# Supplementary Note: Single and Combined Changes in a Minibinder Against a Bacterial ROK Family Protein

The target is a ROK family protein from Bacteria.

Target sequence: MNSIIFDIGATKTRVAYSVDGEIFEEPLVFETPKDYEHGLKFFIEKAKAVVKGREIKKIVGGISRSIWPDNDFKTDLGKVFQAQIYIENDAAMVGLGEANWGAGKGFDIVSYITVSTGVGGARIVDGKIDERAIGFEPGNLVMDINTGKTLENMISGKALEEETGKHPREITDQKVWDEFARILAYGLNNIIVEWSPNVVVLGGSMITGEPAIPIYKVEEHLKEILKIYPELPVIKMGELGDFGGLYGALAYLKN

Starting design, a 65-residue minibinder: SDEEVAQLLLAVRYELIAIIEAFKAAGDASEEAFQRLMRLKWLHTATFVEYKRRFPGRDEGLGPV

Predicted starting complex, target first:
């Protein structure tokens, strides 16, 4: 396979090389530059560093929609590397990773939902990112028809920071996290009835960090809300940590 | 071997927990310390993925720290 794989998040970028598409070598991890010209140059430098002068057949990765707006990263990479280049949304790539290697492994239909700076997600069917015209955007579920507030507006890390003026790690009032769990349960109700998953995999710093949205309360609320099915889908935390996007890119190479 | 993967996972996980606690306590991180943390996180995740492949259903509590 001789491929570069990458994950460009809003905060951190990860890049690695895979010889065979079965495993990847030690990645380089660095802060994502805000400036595109600097970010592109730095990425190319780090990509060449992991390659170590070897063949490059493919470049596969995820990129956050919030980073480097109004730029064509794929085209600009193509000017430097003679390779087939495949780029997906970062949340979709993490969902693909969890479905093939992590918490979603062994399930036919996986809903991946991440709650971090924003709210994102993906539907993974039979180990592949599901076909879509535009995208699966669960953060944009309208939760309150009177105000137009979306799931992301209500429970994202950015929303919490804007409301309080504090970073989410500083918010120790358990009532805040309990209410976010309740709101997330309503969001998951809507996702489950629309996407029909076997498993819901939850990730992102608002889920896996400390303090965080308590998953057991999400499950409790969901049991009270979602009555149409005899059993809930399985709800799991993501298992691939910081490297879910790289595992997603690795899974993409196999498909 | 299967036994080697299981032993490696436990050893890496123990070391990772220790380094995460040290990183939190220090409140300050050199680039070298950060890169060592990322290397251990990567090694733990890679070993966990291989463990899960070899021992399905036996990975409870061994995932991310």
């Amino acid at each position: 396979m001789n491929s570069i794989i990458f994950d460009i998040g809003a905060t951190k970028t990860r890049v690695a090389y895979s010889v065979d598409g079965e495993i990847f070598e030690e990645p380089l991890v660095f802060e994502t530059p805000k400036d595109y010209e600097h970010g592109l140059k730095f990425f190319i430098e780090k990509a060449k560093a992991v390659v170590k002068g070897r063949e490059i057949k493919k470049i596969v990765g995820g990129i956050s929609r919030s980073i480097w707006p109004d730029n064509d990263f794929k085209t600009d990479l193509g000017k430097v590397f003679q390779a087939q280049i495949y780029i997906e949304n970062d949340a979709a790539m993490v969902g693909l990773g969890e479905a093939n290697w992590g918490a979603g492994k062994g399930f036919d239909i996986v809903s991946y939902i991440t709650v971090s700076t924003g709210v994102g997600g993906a539907r993974i069917v039979d180990g592949k990112i599901d076909e879509r015209a535009i995208g699966f955007e669960p953060g944009n579920l309208v939760m309150d028809i009177n105000t137009g507030k979306t799931l992301e507006n209500m429970i994202s890390g950015k929303a919490l920071e804007e409301e309080t003026g504090k970073h989410p790690r500083e918010i120790t009032d358990q009532k805040v996290w309990d209410e976010f769990a309740r709101i997330l349960a309503y969001g998951l109700n809507n996702i489950i009835v629309e996407w029909s998953p076997n498993v819901v995999v939850l990730g992102g710093s608002m889920i896996t960090g400390e303090p965080a949205i308590p998953i057991y309360k999400v499950e409790e609320h969901l049991k009270e809300i979602l009555k149409i099915y005899p059993e809930l889908p399985v709800i799991k935390m993501g298992e691939l940590g910081d490297f879910g996007g790289l595992y997603g890119a690795l899974a993409y190479l196999k498909n | 071997s299967d036994e080697e993967v299981a032993q490696l996972l436990l050893a890496v996980r123990y070391e990772l927990i220790a380094i995460i606690e040290a990183f939190k306590a220090a409140g300050d991180a050199s680039e070298e310390a950060f890169q060592r943390l990322m290397r251990l996180k990567w090694l733990h995740t890679a070993t966990f993925v291989e463990y899960k492949r070899r021992f399905p259903g036996r990975d409870e509590g061994l995932g991310p720290v």

None of the molecules below was made or tested in a laboratory; the structures and the effects on binding are all computed predictions.

## 1. Arginine in place of Ala25

The first candidate carried arginine in place of Ala25, in the binder's first helix. Ala25 had no steady contact with the target.

Computed binding stayed about the same, and the starting design remained the best design so far. Arg25 also found no steady target contact, which fits a position that lies away from the interface.

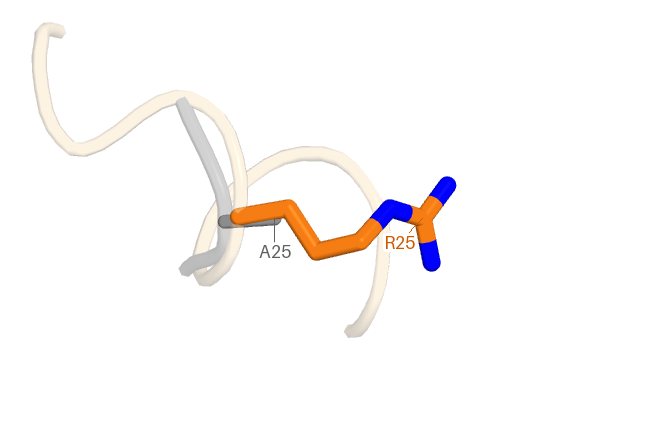
Close-up of arginine in place of binder Ala25, with the old side chain in gray and the new one in orange; no target residue is close enough to be drawn. The close-ups each come from a single predicted structure, whose polar contacts are dashed; some don't hold up in repeat predictions, and the text doesn't count them.

## 2. Glutamate in place of Arg39, arginine in place of Lys41, threonine in place of Phe48, leucine in place of Lys52

All four changes fell in the binder's second helix. Arg39 formed a salt bridge with target Glu26 and packed against it. Lys41 paired with target Asp242 and lay against Phe243, while Phe48 packed on Glu239. Lys52 formed a salt bridge with Glu239 and packed on Gly102 and Lys105, though target Lys236, of like charge, was close by.

Computed binding went down by a large margin, and the starting design was kept. Glu39 now sat near Glu26 with the same charge, Arg41 kept only the Phe243 contact, Thr48 had no steady contact, and Leu52 only grazed Glu239. Binder Pro64 also lost its packing on Glu239. The likely reason is the loss of charge pairing together with aromatic surface, but the shares cannot be separated.

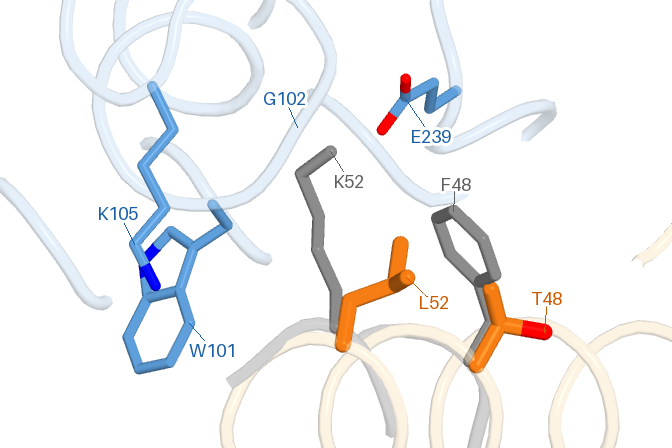
Close-up of leucine in place of binder Lys52 and threonine in place of Phe48, with target Trp101, Gly102, Lys105 and Glu239.

## 3. Glutamate in place of Ala22

This candidate placed glutamate at Ala22, a first-helix residue with no steady target contact.

There was no real shift in computed binding, so the starting design still stood as the best design so far. Glu22 made no steady contact either; a charge here probably sits too far from the target to matter much.

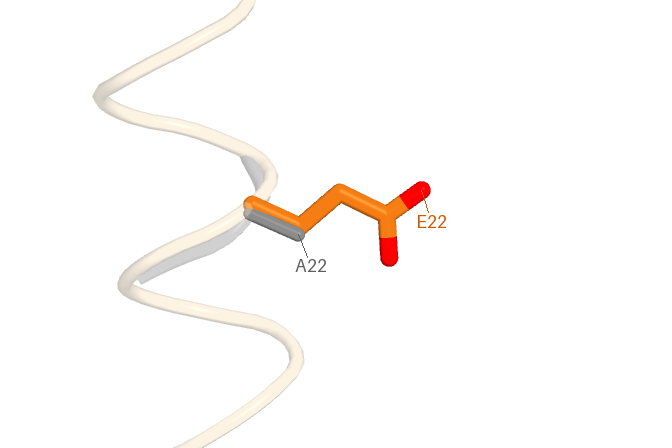
Close-up of glutamate in place of binder Ala22; no target residue is close enough to be drawn.

## 4. Tyrosine in place of Phe34, methionine in place of Ala46, valine in place of Arg53, asparagine in place of Asp59

Phe34, in the second helix, packed on target Lys12. Ala46 and Arg53, in the same helix, made only marginal contact with target Tyr247 and Lys105 respectively. Asp59, in the loop after it, sat near Glu239, a residue of like charge.

The combination left computed binding roughly level, and none of it was carried forward. Tyr34 packed on target Val29 instead, Met46 still met Tyr247 only lightly, Val53 packed on Trp101, and Asn59 had no steady contact. The side chain of binder Lys52 gained a hydrogen bond to the backbone of Gly102, and Pro64 packed on Gly241. Small gains and losses may have offset one another.

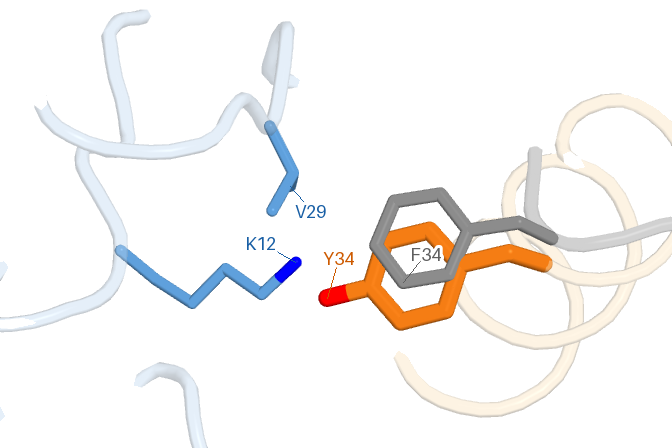
Close-up of tyrosine in place of binder Phe34, with target Lys12 and Val29.

## 5. Tyrosine in place of Lys41, histidine in place of Phe48, glutamate in place of Val49, tyrosine in place of Arg53

Four second-helix residues changed together. Lys41 made its salt bridge with target Asp242 and packed on Phe243; Phe48 packed on Glu239; Val49 packed on Trp101 and Tyr247; Arg53 made slight contact with Lys105.

Computed binding fell steeply, leaving the starting design in place. The model did not settle on a reliable way for this candidate to dock, so its new contacts cannot be read. One plausible factor is the charged Glu49 replacing a nonpolar residue beside two aromatic ones, though the other changes may share the blame.

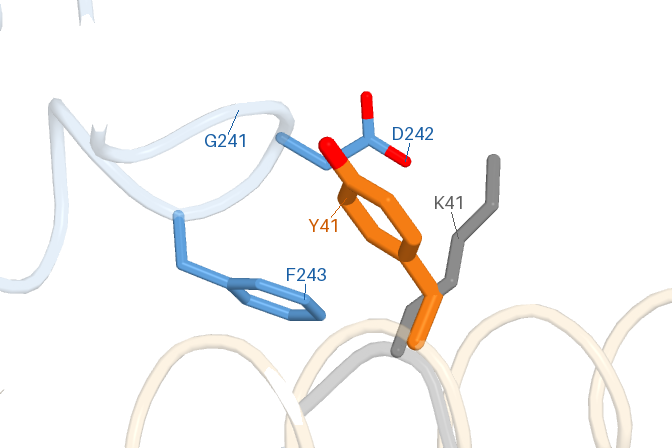
Close-up of tyrosine in place of binder Lys41, laid onto the earlier design's pose, with target Gly241, Asp242 and Phe243.

## 6. Lysine in place of Phe34, glutamine in place of Met38, phenylalanine in place of Arg53, lysine in place of Asp59

Phe34 packed on target Lys12 and Met38 on Val29, both from the second helix. Arg53 had only a faint contact with Lys105, and loop residue Asp59 lay near like-charged Glu239.

Computed binding went down, and the starting design was retained. Gln38 still packed on Val29, but Lys34, Phe53 and Lys59 had no steady target contact. Lysine at position 34 would probably be repelled by Lys12, which may explain part of the drop; the set does not isolate it.

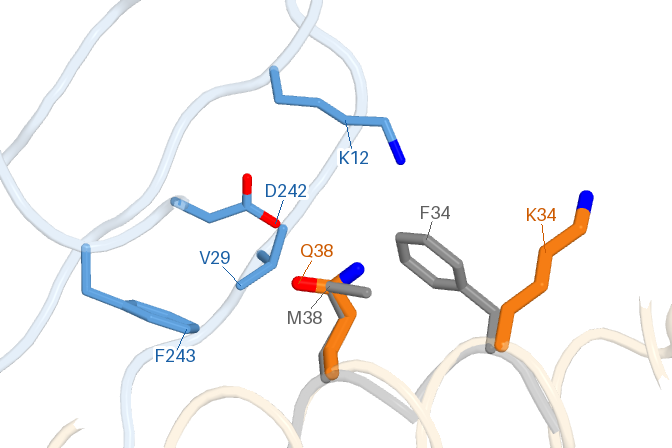
Close-up of glutamine in place of binder Met38 and lysine in place of Phe34, with target Lys12, Val29, Asp242 and Phe243.

## 7. Glutamate in place of Trp42

Trp42, in the second helix, lay across target Phe24, Glu25, Glu26, Pro27 and Phe243. Here glutamate took its place as the only change.

Computed binding dropped sharply, and Trp42 was kept. Glu42 still packed on Phe24, Pro27 and Phe243, but no longer on Glu25 or Glu26, and binder Lys41 and Thr45 lost their packing on Phe243. The probable cause is the exchange of a broad aromatic surface for a smaller, negatively charged side chain near two target glutamates.

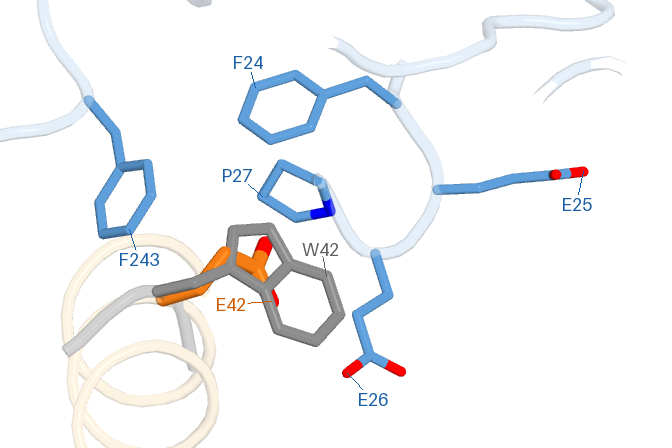
Close-up of glutamate in place of binder Trp42, with target Phe24, Glu25, Glu26, Pro27 and Phe243.

## 8. Tyrosine in place of Phe34

This candidate tested tyrosine at Phe34 by itself. As before, Phe34 packed on target Lys12.

Computed binding was essentially unchanged, so phenylalanine stayed in the best design so far. Tyr34 formed a hydrogen bond with Lys12. Both side chains are aromatic, and the added polar contact may simply have replaced the packing at similar value.

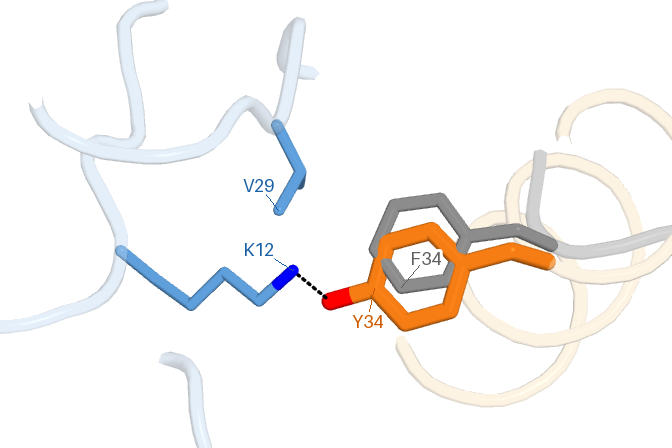
Close-up of tyrosine in place of binder Phe34 as a lone change, with target Lys12 and Val29.

## 9. Glutamine in place of Ile19, valine in place of Phe23, phenylalanine in place of Tyr51, alanine in place of Pro64

Ile19 and Phe23, in the first helix, and Tyr51, in the second, had no steady target contact. Pro64, in the loop near the chain's end, packed on target Glu239.

Computed binding went up, and all four changes were carried forward in a new best design so far. Ala64 formed a backbone-to-backbone hydrogen bond with Glu239, while binder Thr45 lost its packing on Phe243. Proline restricts backbone hydrogen bonding, so alanine may have helped, but the other three changes, still without steady contact, could have contributed as well.

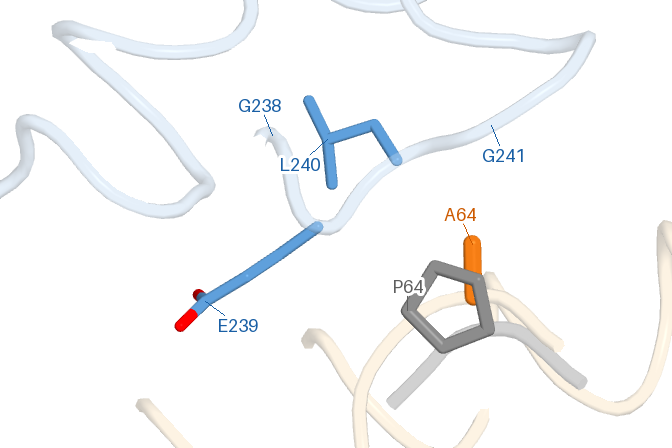
Close-up of alanine in place of binder Pro64, with target Gly238, Glu239, Leu240 and Gly241.

## 10. Leucine in place of Arg13

The next candidate added leucine in place of Arg13, a first-helix residue with no steady target contact.

Computed binding went up again, and Leu13 joined the four earlier changes in the best design so far. Leu13 itself touched nothing on the target, although binder Ala64 now packed on Leu240. The contacts do not explain the gain; an effect within the binder is possible but not shown.

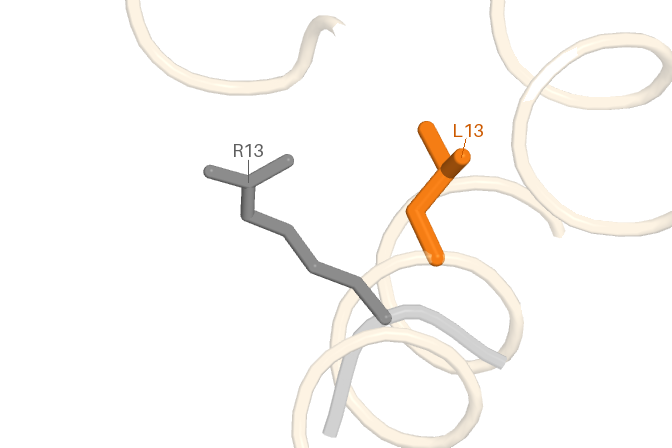
Close-up of leucine in place of binder Arg13; no target residue is close enough to be drawn.

## 11. Methionine in place of Val49

Val49, in the second helix, packed on target Trp101 and Tyr247. Methionine was tried there alone.

Computed binding went down, and valine was kept. Met49 held both contacts, but binder Lys52 lost its packing on Lys105 and was no longer close to Lys236. The longer side chain may fit less well and disturb its neighbor.

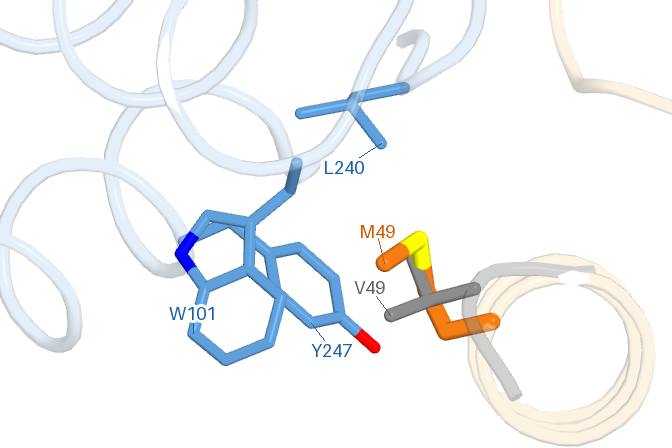
Close-up of methionine in place of binder Val49, with target Trp101, Leu240 and Tyr247.

## 12. Methionine in place of Thr45

In the best design so far, Thr45 packed on target Leu240 and Tyr247 from the second helix. This candidate carried methionine instead.

Computed binding held about level, and threonine stayed. Met45 packed on Leu240, Phe243 and Tyr247, while binder Ala64 lost its packing on Leu240. The larger nonpolar side chain's extra contact may have been offset by that loss.

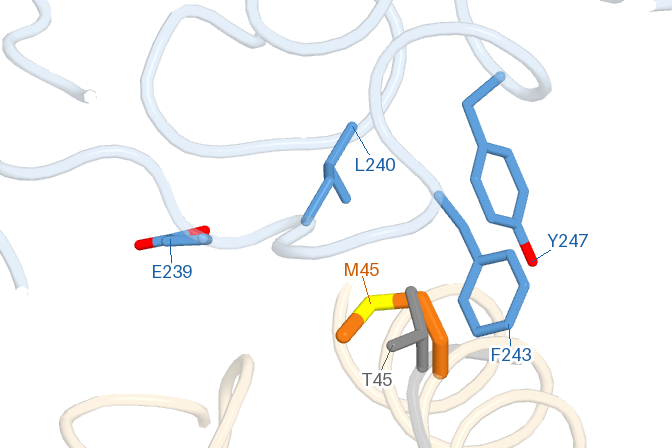
Close-up of methionine in place of binder Thr45, with target Glu239, Leu240, Phe243 and Tyr247.

## 13. Methionine in place of Gln35, isoleucine in place of Arg39, alanine in place of Trp42, threonine in place of Phe48

These second-helix residues all touched the target. Gln35's side chain hydrogen-bonded to the backbone of Val29, Arg39 paired with Glu26, Trp42 covered Phe24 through Pro27 and Phe243, and Phe48 packed on Glu239.

Computed binding fell by a wide margin, and the set was dropped. No dependable docked arrangement emerged, so the new contacts are unknown. Losing aromatic bulk and a charge partner at once is a likely cause, without a clear culprit.

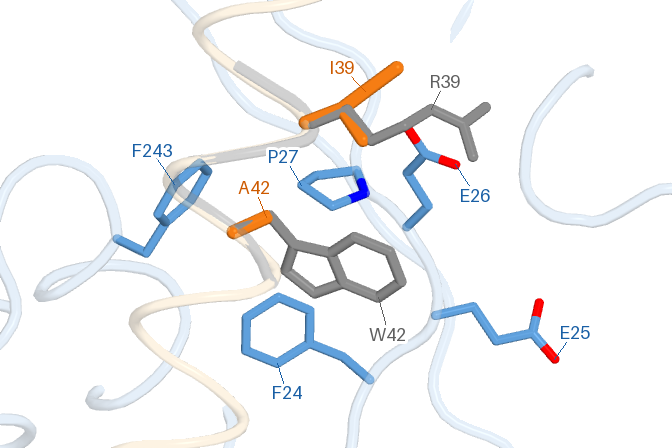
Close-up of alanine in place of binder Trp42 and isoleucine in place of Arg39, laid onto the earlier design's pose, with target Phe24, Glu25, Glu26, Pro27 and Phe243.

## 14. Tryptophan in place of Phe34, methionine in place of Trp42, phenylalanine in place of Val49, tyrosine in place of Gly63

Phe34 now packed on target Lys12 and Val29. Trp42 kept its broad contact with Phe24 through Pro27 and Phe243, and Val49 its packing on Trp101 and Tyr247. Gly63, in the final loop, made only slight contact with Glu239.

Computed binding was far lower, and the best design so far was unchanged. Again the predicted placement was too uncertain to interpret. Loss of the aromatic ring at 42 and added bulk at 49 are both plausible contributors.

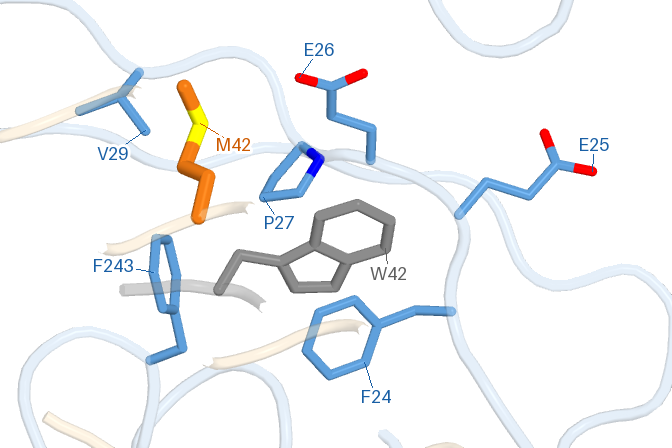
Close-up of methionine in place of binder Trp42, with target Phe24, Glu25, Glu26, Pro27, Val29 and Phe243.

## 15. Leucine in place of Thr45

Leucine replaced Thr45, which packed on target Leu240 and Tyr247.

Computed binding barely differed, and threonine was retained. Leu45 packed on Leu240 and Phe243 but not Tyr247. Binder Trp42 gained a side-chain hydrogen bond to the backbone of Phe24, and the backbone of Ala46 one to Tyr247. This position seems to tolerate nonpolar side chains, with contacts traded rather than clearly improved.

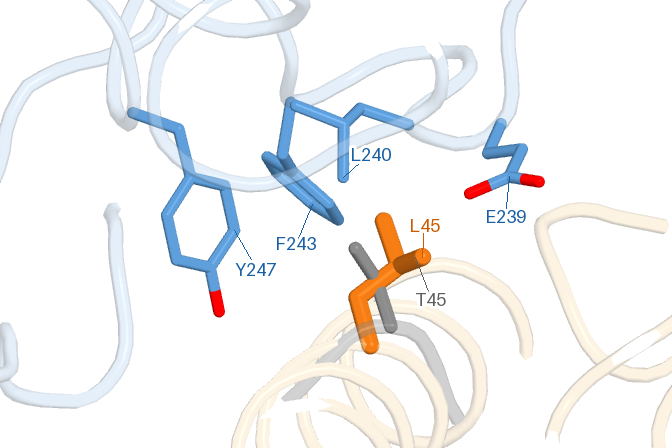
Close-up of leucine in place of binder Thr45, with target Glu239, Leu240, Phe243 and Tyr247.

## 16. Tyrosine in place of Val65

Val65, the binder's last residue, had no steady target contact. Tyrosine was placed there.

Computed binding remained about the same, and valine stayed. Tyr65 did pack on target Thr208 and Met237, but contact at a chain end may be too loosely held to add much.

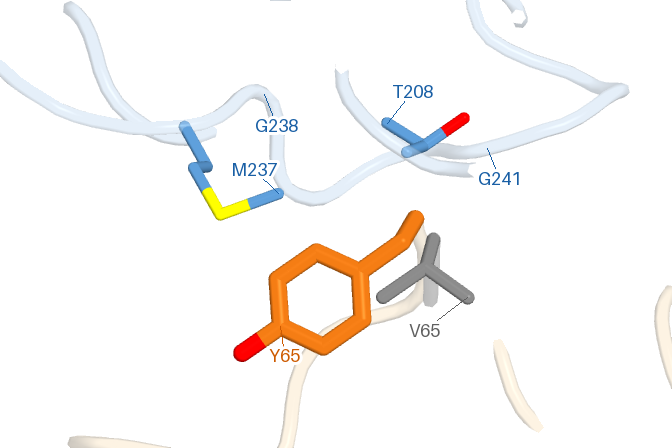
Close-up of tyrosine in place of binder Val65, with target Thr208, Met237, Gly238 and Gly241.

## 17. Isoleucine in place of Met38

Met38, in the second helix, packed on target Val29. Isoleucine replaced it.

Computed binding showed no meaningful change, and methionine was kept. Ile38 also packed on Val29, as expected of another nonpolar side chain, while binder Gln35 lost its hydrogen bond to that residue's backbone.

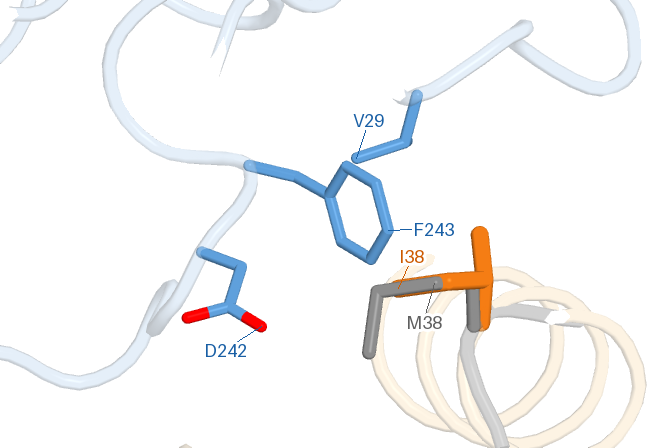
Close-up of isoleucine in place of binder Met38, with target Val29, Asp242 and Phe243.

## Overall best design

The best design overall was the tenth candidate, which combines Leu13, Gln19, Val23, Phe51 and Ala64. Its computed binding was far above that of the starting design.

Final design: SDEEVAQLLLAVLYELIAQIEAVKAAGDASEEAFQRLMRLKWLHTATFVEFKRRFPGRDEGLGAV

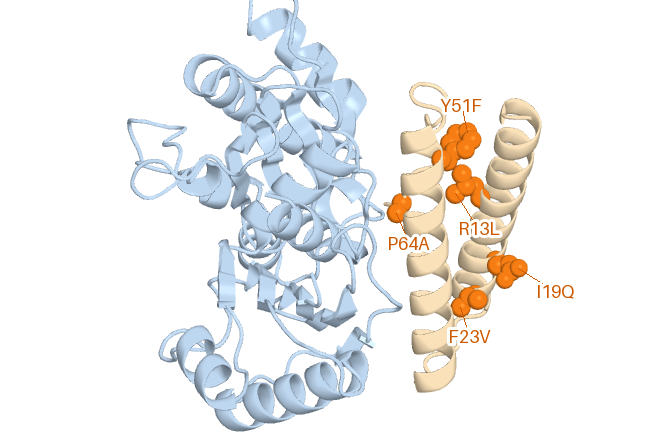
The whole final complex, with the target in pale blue, the binder in pale orange, and the side chains that differ from the start shown as orange spheres.

## What this target wants from a binder

The predictions favor a second helix that carries most of the interface. Its clearest requirement is Trp42, a broad aromatic side chain over target Phe24 through Pro27 and Phe243; glutamate alone there was very costly, and alanine and methionine appeared only in sets that failed badly. Position 49 favors compact, nonpolar valine beside Trp101 and Tyr247, since methionine alone lowered computed binding.

Positive charge suits positions 39, 41 and 52, which face target Glu26, Asp242 and Glu239. Phe48 also appears worth keeping. Support for these four is less certain, because they were changed only in combinations.

Other positions are more forgiving. Phenylalanine and tyrosine performed alike at 34, whereas lysine and tryptophan there were tried only within losing sets. Methionine and isoleucine were equivalent at 38, as were threonine, methionine and leucine at 45. Near the chain's end, alanine at 64 is favored as part of a successful set, not as a proven single cause.

The main things to avoid are acidic side chains near target Glu25 and Glu26, and extra bulk at position 49. Residues away from the interface still deserve attention: leucine at 13 raised computed binding without touching the target, for reasons the contacts leave open.